The target was a UPF0033 domain-containing protein from Magnetovibrio sp., and the binder was a 124-residue nanobody. The site was a mostly helical surface with adjoining loops, mixing hydrophobic and polar side chains.

Target sequence: MEKRLDLRGLSCPIPVLKANKAIRQMSAGDVLVCEVTDPASPGDFQNFCSSTGHQLISCETHDASWVLIIKLSA

Starting nanobody: EVQLVESGGGLVQPGGSLRLSCAASGRTDSINLMGWYRQAPGKGRELVAGINARSGSTGYADSVKGRFTISRDNAKNTLYLQMNSLRPEDTAVYYCAFISFGRGEGPGLPNEYWGQGTLVTVSS

Predicted complex (target, then binder):
């Protein structure tokens, strides 16, 4: 399953806190897509994924935002 | 283990101020994120403010930006929420949470620690 979060306009660490909450309702193999605008968010999400074991599949730049795609691990 | 105790709630008139405290005991060196949440009667628990324990970065929900300030005193192991310009819609039970991503206990299993909550009532 894929879930999308619009996290634009939010300052760190709010985007990671919201992503963490969403993940608790999700299962291994699911995909979380986060759209963010704080330039610190890609780094925060990299740290989050490396600490939790979730896979940061891609970080795509779109004008003044990033789209982060995360695959949940078991 | 981390145990959290909130304090500082009370009855205040609109426009007033309160400072909430969250005293932590136990080992907090593995904590990644800390935050304040609130739950109004009949509603779900919502994130109000957060702080990254490593970088110190702070963020706020749009509904409280410019009015609330989250801060931490590492020497006292205490998280604070300064609430100014309070409105009736800020009435809720306020909870602090400490979040560890918990890699040592198993993959993908962040630990969350919650206090019991402190009631804030904003009413004339």

Numbering is sequential along each chain, with no antibody scheme. All structures and binding outcomes here were computed, not measured. Every substitution was in the binder, and each variant was built on and compared with the baseline, the best design up to that point.

## Variant 1

G to W at position 59 (CDR2) came with R to N at 103 (CDR3). G59 had grazed target S11 through I14, and R103 target S51. Predicted engagement fell sharply. No reliable pose emerged, perhaps because tryptophan could not fit where glycine lay against the target.

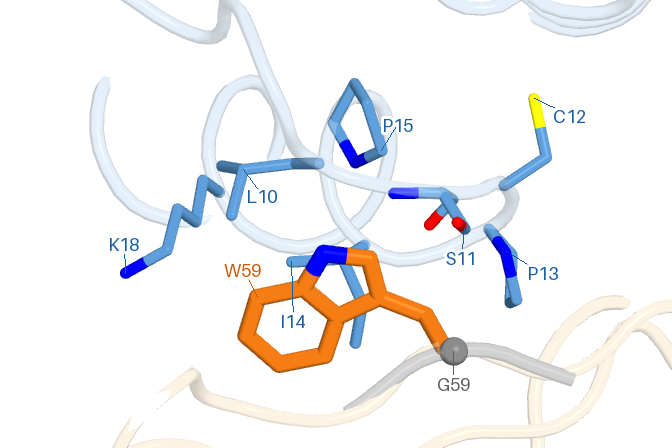
G to W at 59 near target S11 through I14, with old side chains gray, new ones orange and target residues blue. Here and below, any dashes link polar atoms that lie close in one sampled model; the text follows the consensus of the predictions, so the two can differ.

## Variant 2

This paired R to Q at position 103, previously brushing target S51, with E to S at 112 (CDR3). E112 had hydrogen-bonded to target N20 and formed a salt bridge with R24. The predicted effect was much weaker binding. The pose was uncertain, plausibly because short, neutral serine could not replace that charge pairing.

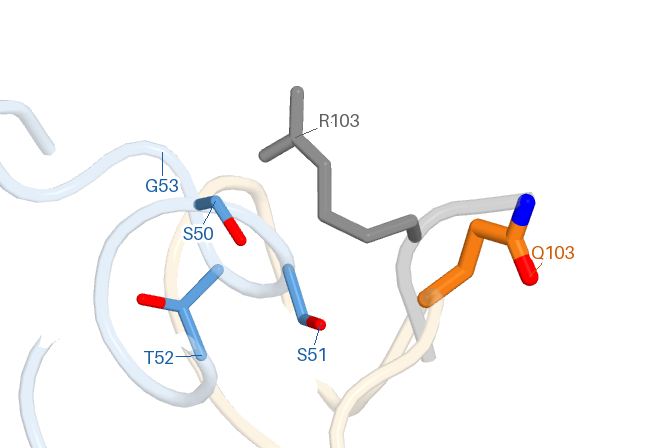
R to Q at 103 near target S50 through G53.

## Variant 3

N to Y at position 52 (CDR2) accompanied P to Y at 110 (CDR3). N52 had rested on target P13, while P110 had no consistent contact. With both tyrosines in, expected affinity was lower. Without a dependable pose, crowding near P13 was only a guess.

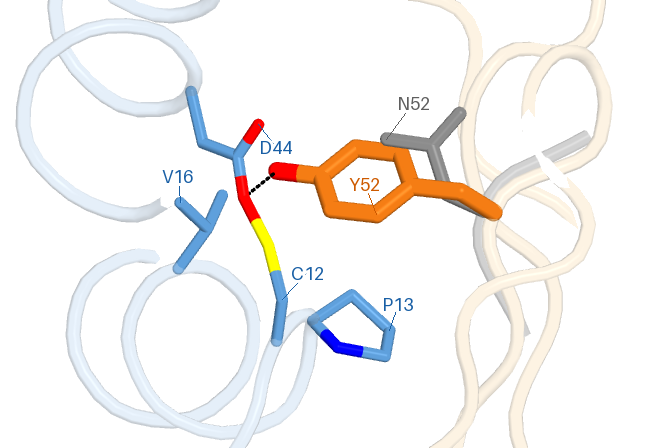
N to Y at 52 near target P13, V16 and D44.

## Variant 4

The substitutions were L to Q at position 33 (CDR1) and G to L at 59. L33 had packed against target P13, V16 and L17, and G59 had skimmed the neighboring loop. Modelled affinity worsened greatly, and the binder could not be placed reliably. A polar amide on a hydrophobic patch and added bulk at 59 were both plausible causes.

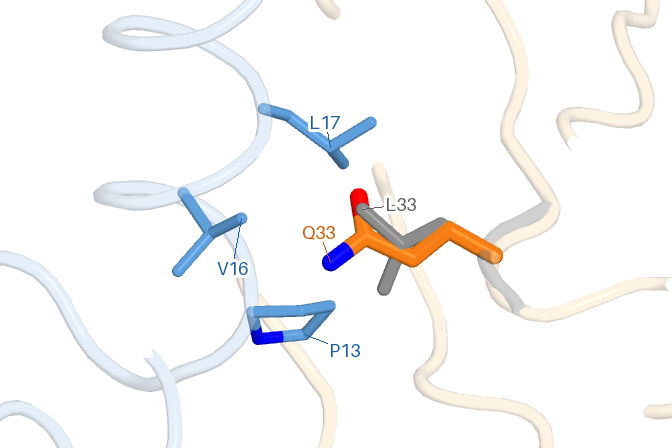
L to Q at 33 near target P13, V16 and L17.

## Variant 5

G to S at position 50 (CDR2) joined F to Y at 101 (CDR3). G50 had lightly touched target P13, I14 and L17, and F101 had packed against V16, F48, S51 and T52. Computed engagement was greatly reduced. No trustworthy pose remained to show which added hydroxyl mattered.

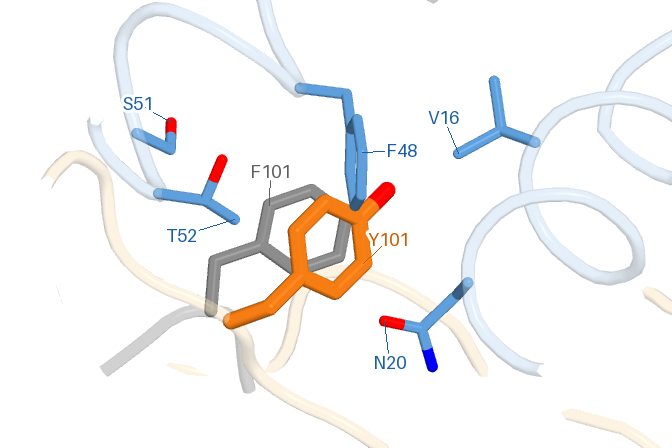
F to Y at 101 near target V16, F48, S51 and T52.

## Variant 6

This combined I to Y at position 51 (CDR2), P to D at 110 and E to S at 112. I51 had grazed target P13, P110 had lacked a stable partner, and E112 had held N20 and R24. Binding was predicted to weaken. Y51 still only grazed P13, and S112 hardly reached R24. D110 took over the N20 hydrogen bond and R24 salt bridge, so relocating the acid apparently compensated incompletely, unless Y51 carried its own cost.

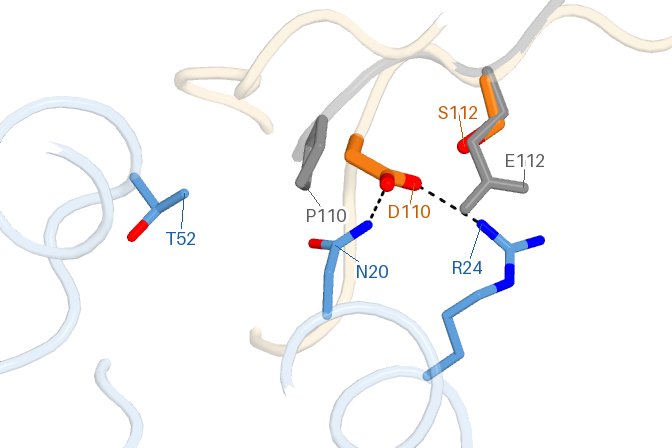
E to S at 112 and P to D at 110 near target N20, R24 and T52.

## Variant 7

G to Y at position 50, which had skimmed target P13, I14 and L17, came with P to M at 110, which had no regular contact. Expected affinity ended up far lower, with no reliable pose. As with serine, there may have been little room for a side chain at 50.

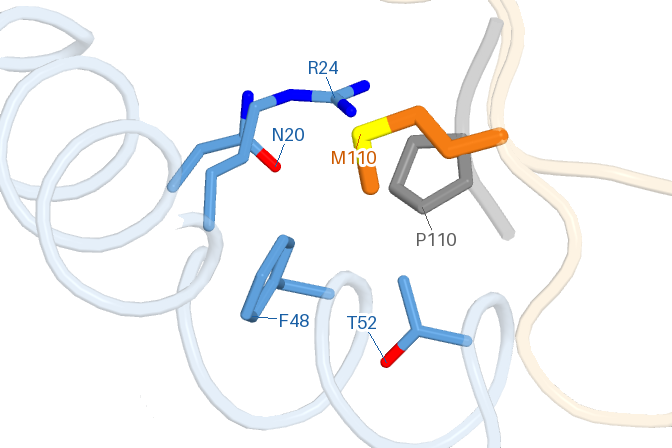
P to M at 110 near target N20, R24, F48 and T52.

## Variant 8

S to R at position 57 (CDR2) was paired with G to S at 102 (CDR3). S57 had sat against target C12, and G102 had no lasting contact. Predicted affinity improved, and this became the baseline. R57 packed on target A40, S102 stayed uninvolved, and binder P107 gained contact with target A74. Arginine's reach may have helped, though serine could also have steadied CDR3.

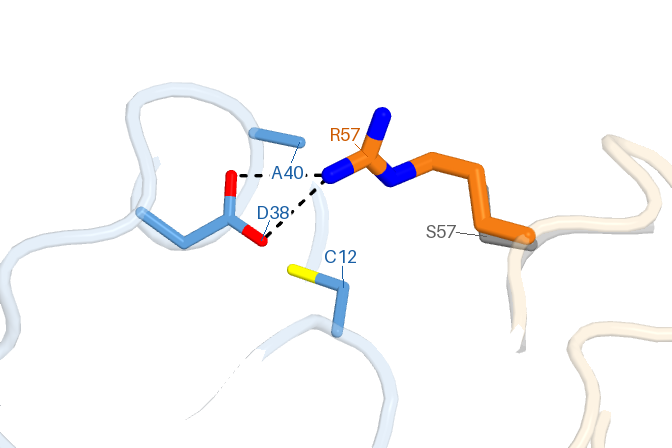
S to R at 57 near target C12, D38 and A40.

## Variant 9

The substitutions were R to I at position 57, G to M at 108 (CDR3) and E to Y at 112. R57 had contacted target A40, G108 had brushed T52 and H54, and E112 had bound N20 and R24. Modelled engagement dropped steeply, leaving the pose unresolved. Losing the salt bridge was one likely contributor.

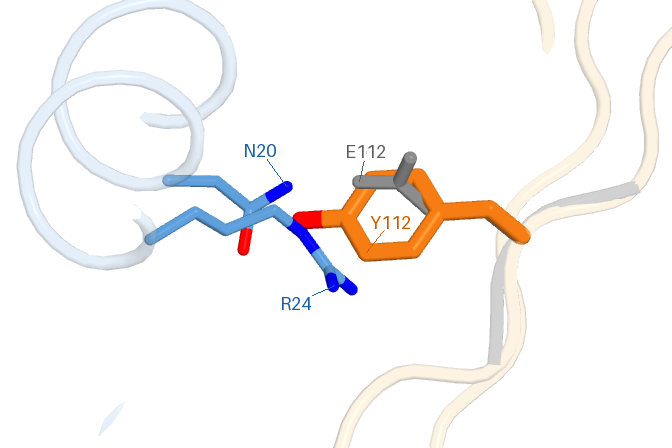
E to Y at 112 near target N20 and R24.

## Variant 10

R to F at position 57, previously on target A40, accompanied L to D at 109 (CDR3), previously just touching R24. The computed result was weaker binding. F57 packed on C12 and A40, while D109 found no steady partner. Binder N52 and G59 gained hydrogen bonds to target D44 and C12, but those from binder R45, K65 and P110 to target K21, G9 and R24 disappeared. The losses seemingly outweighed the gains.

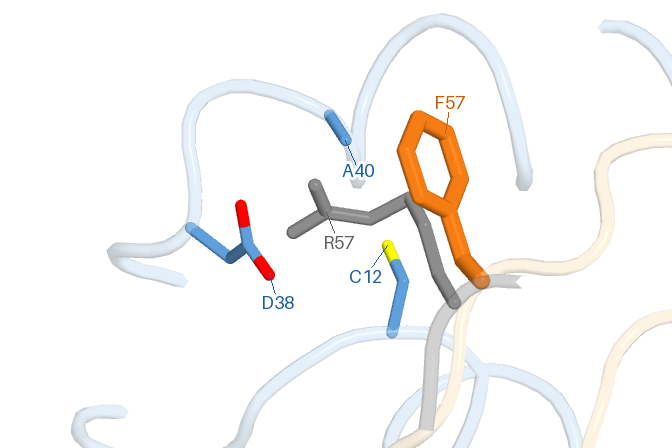
R to F at 57 near target C12, D38 and A40.

## Variant 11

This combined I to L at position 51, E to S at 105 (CDR3) and P to T at 110. I51 had grazed target P13, and E105 had no stable contact. In this baseline, P110 had packed on target T52 and made a backbone hydrogen bond to R24. Expected affinity rose, and all three were carried forward. T110 kept the backbone bond and added hydrogen bonds to N20 and R24, while L51 and S105 contributed little directly. Threonine's hydroxyl was the likeliest explanation, though it was not tested alone.

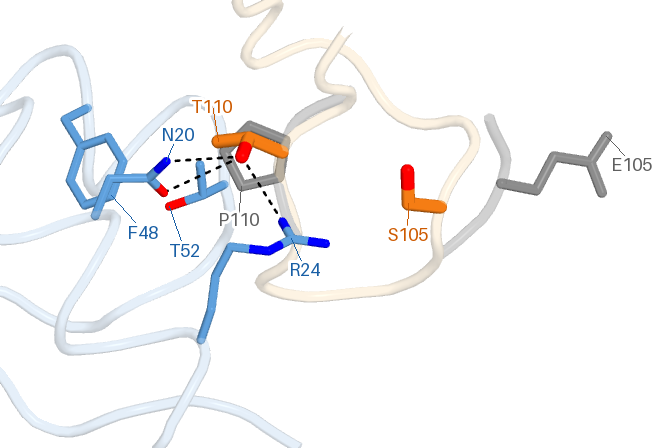
P to T at 110 and E to S at 105 near target N20, R24, F48 and T52.

## Variant 12

F to Y at position 101 came with L to D at 109. F101 had packed on target F48, S51 and T52, and L109 had brushed R24. Computed affinity improved, making this the baseline. Y101 kept the same partners, and D109 settled against T52. Binder R57, R103 and P107 gained contacts with target C12, G53 and R24, although P107 left A74 and G108 lost a backbone bond to T52. Both substitutions had appeared in losing variants, so their value probably depended on the surrounding sequence.

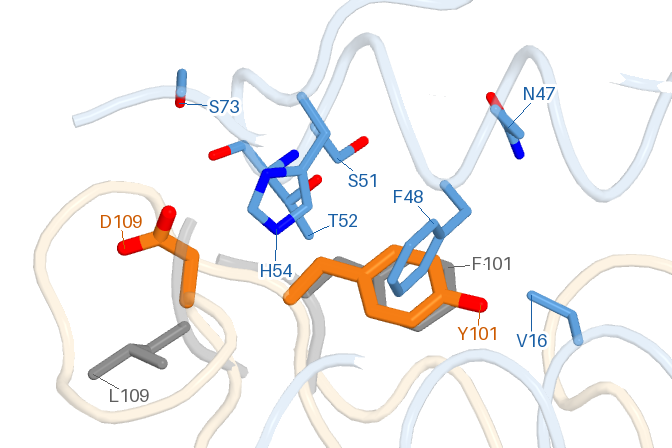
F to Y at 101 and L to D at 109 near target F48, S51, T52 and H54.

## Variant 13

N to W at position 52, which had rested on target P13, joined D to Y at 109, which had rested on T52. Predicted engagement was much reduced. Yet W52 added target V16 and D44, and Y109 reached H54, S73 and A74. Binder R57 traded its C12 and A40 packing for a D44 salt bridge, and K65 lost its bond to target G9. The large rings may have unseated the CDR2 side.

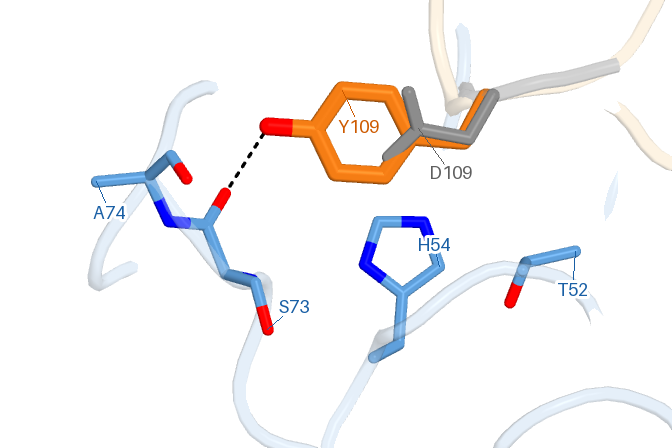
D to Y at 109 near target T52, H54, S73 and A74.

## Variant 14

G to S at position 50 was paired with L to K at 51. G50 had skimmed target P13, I14 and L17, and L51 had grazed P13. Binding was expected to be far weaker. The nanobody docked differently, with S50 hydrogen-bonding to target S58 and C59, and K51 making no consistent contact. This again suggested that the original pose needed glycine at 50, although lysine could also have disturbed CDR2.

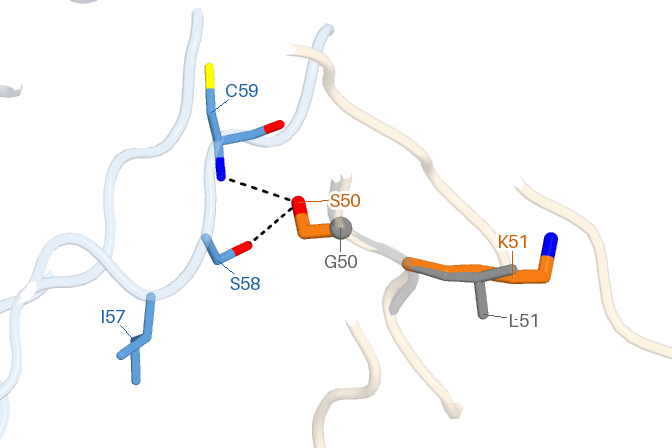
G to S at 50 and L to K at 51 with target I57, S58 and C59.

## Variant 15

The substitutions were S to K at position 102, previously brushing target S51, and T to I at 110, previously hydrogen-bonded to N20 and R24. Modelled affinity came out much lower. K102 had no stable partner, I110 merely packed on T52, and binder R103 and P107 lost target contacts. Isoleucine branches like threonine but lacks the hydroxyl, which supported a polar role for position 110.

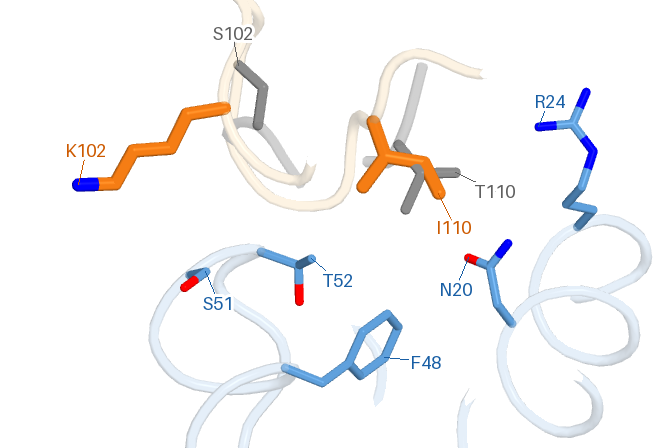
T to I at 110 and S to K at 102 near target N20, R24, S51 and T52.

## Variant 16

L to V at position 33 accompanied Y to F at 101. L33 had covered target P13, V16 and L17, and Y101 had covered F48, S51 and T52. Predicted affinity worsened considerably. The shorter V33 missed V16, while F101 shifted toward V16 and N20, keeping F48 and forming a backbone bond to T52. Binder R103, P107 and D109 lost contacts, suggesting that CDR3 had been reseated, though either substitution could have been responsible.

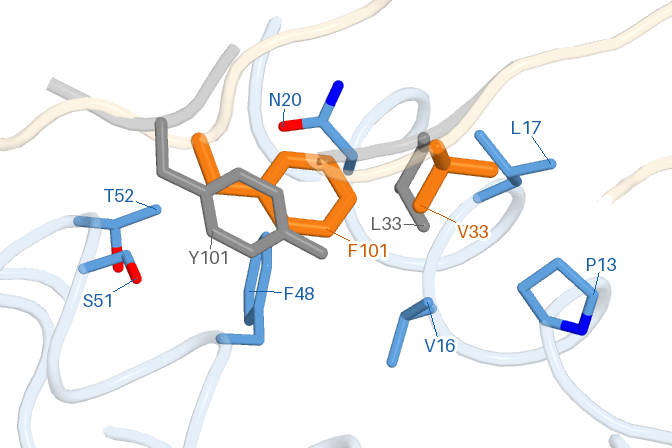
Y to F at 101 and L to V at 33 near target P13, V16, L17 and F48.

## What the predictions favored

Variant 12 was the best overall, with a confidently modelled interface and far better predicted binding than the start. It carried L51, R57, Y101, S102, S105, D109 and T110.

Final sequence: EVQLVESGGGLVQPGGSLRLSCAASGRTDSINLMGWYRQAPGKGRELVAGLNARSGRTGYADSVKGRFTISRDNAKNTLYLQMNSLRPEDTAVYYCAFISYSRGSGPGDTNEYWGQGTLVTVSS

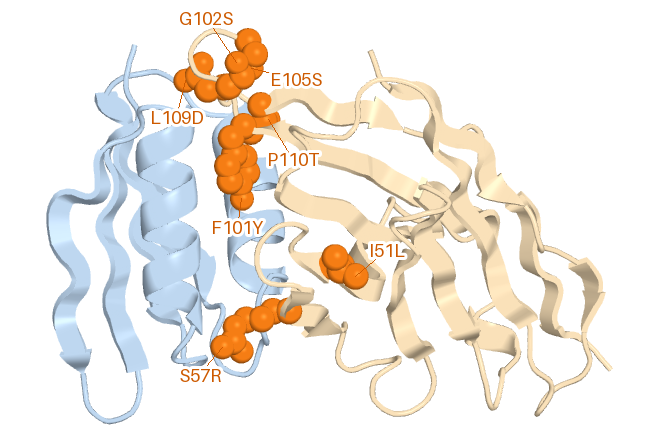
The final complex, target pale blue and binder pale orange, with side chains that differ from the start as orange spheres.

The predictions favored leucines at binder positions 33 and 47 over the hydrophobic patch of target P13, I14, V16 and L17. Nearby, they favored glycines at 50 and 59, the latter bonding backbone to backbone with target C12, and a modest asparagine at 52. Binder R57 reached target C12 and A40, while K65 bonded to the G9 backbone.

In CDR3, they favored an aromatic at 101, tyrosine in the final context, against target F48, S51 and T52, with binder R103 and D109 also packing on T52. Target N20 and R24 were best served by polar partners, threonine at 110 and glutamate at 112.

Since substitutions always came in groups, individual assignments remained inferences. The patterns to avoid were side chains at 50 or 59, large rings at 52, a shorter or polar residue at 33, hydrophobic replacements for T110, and loss of the acid at 112. Extra contacts did not help when established ones were displaced.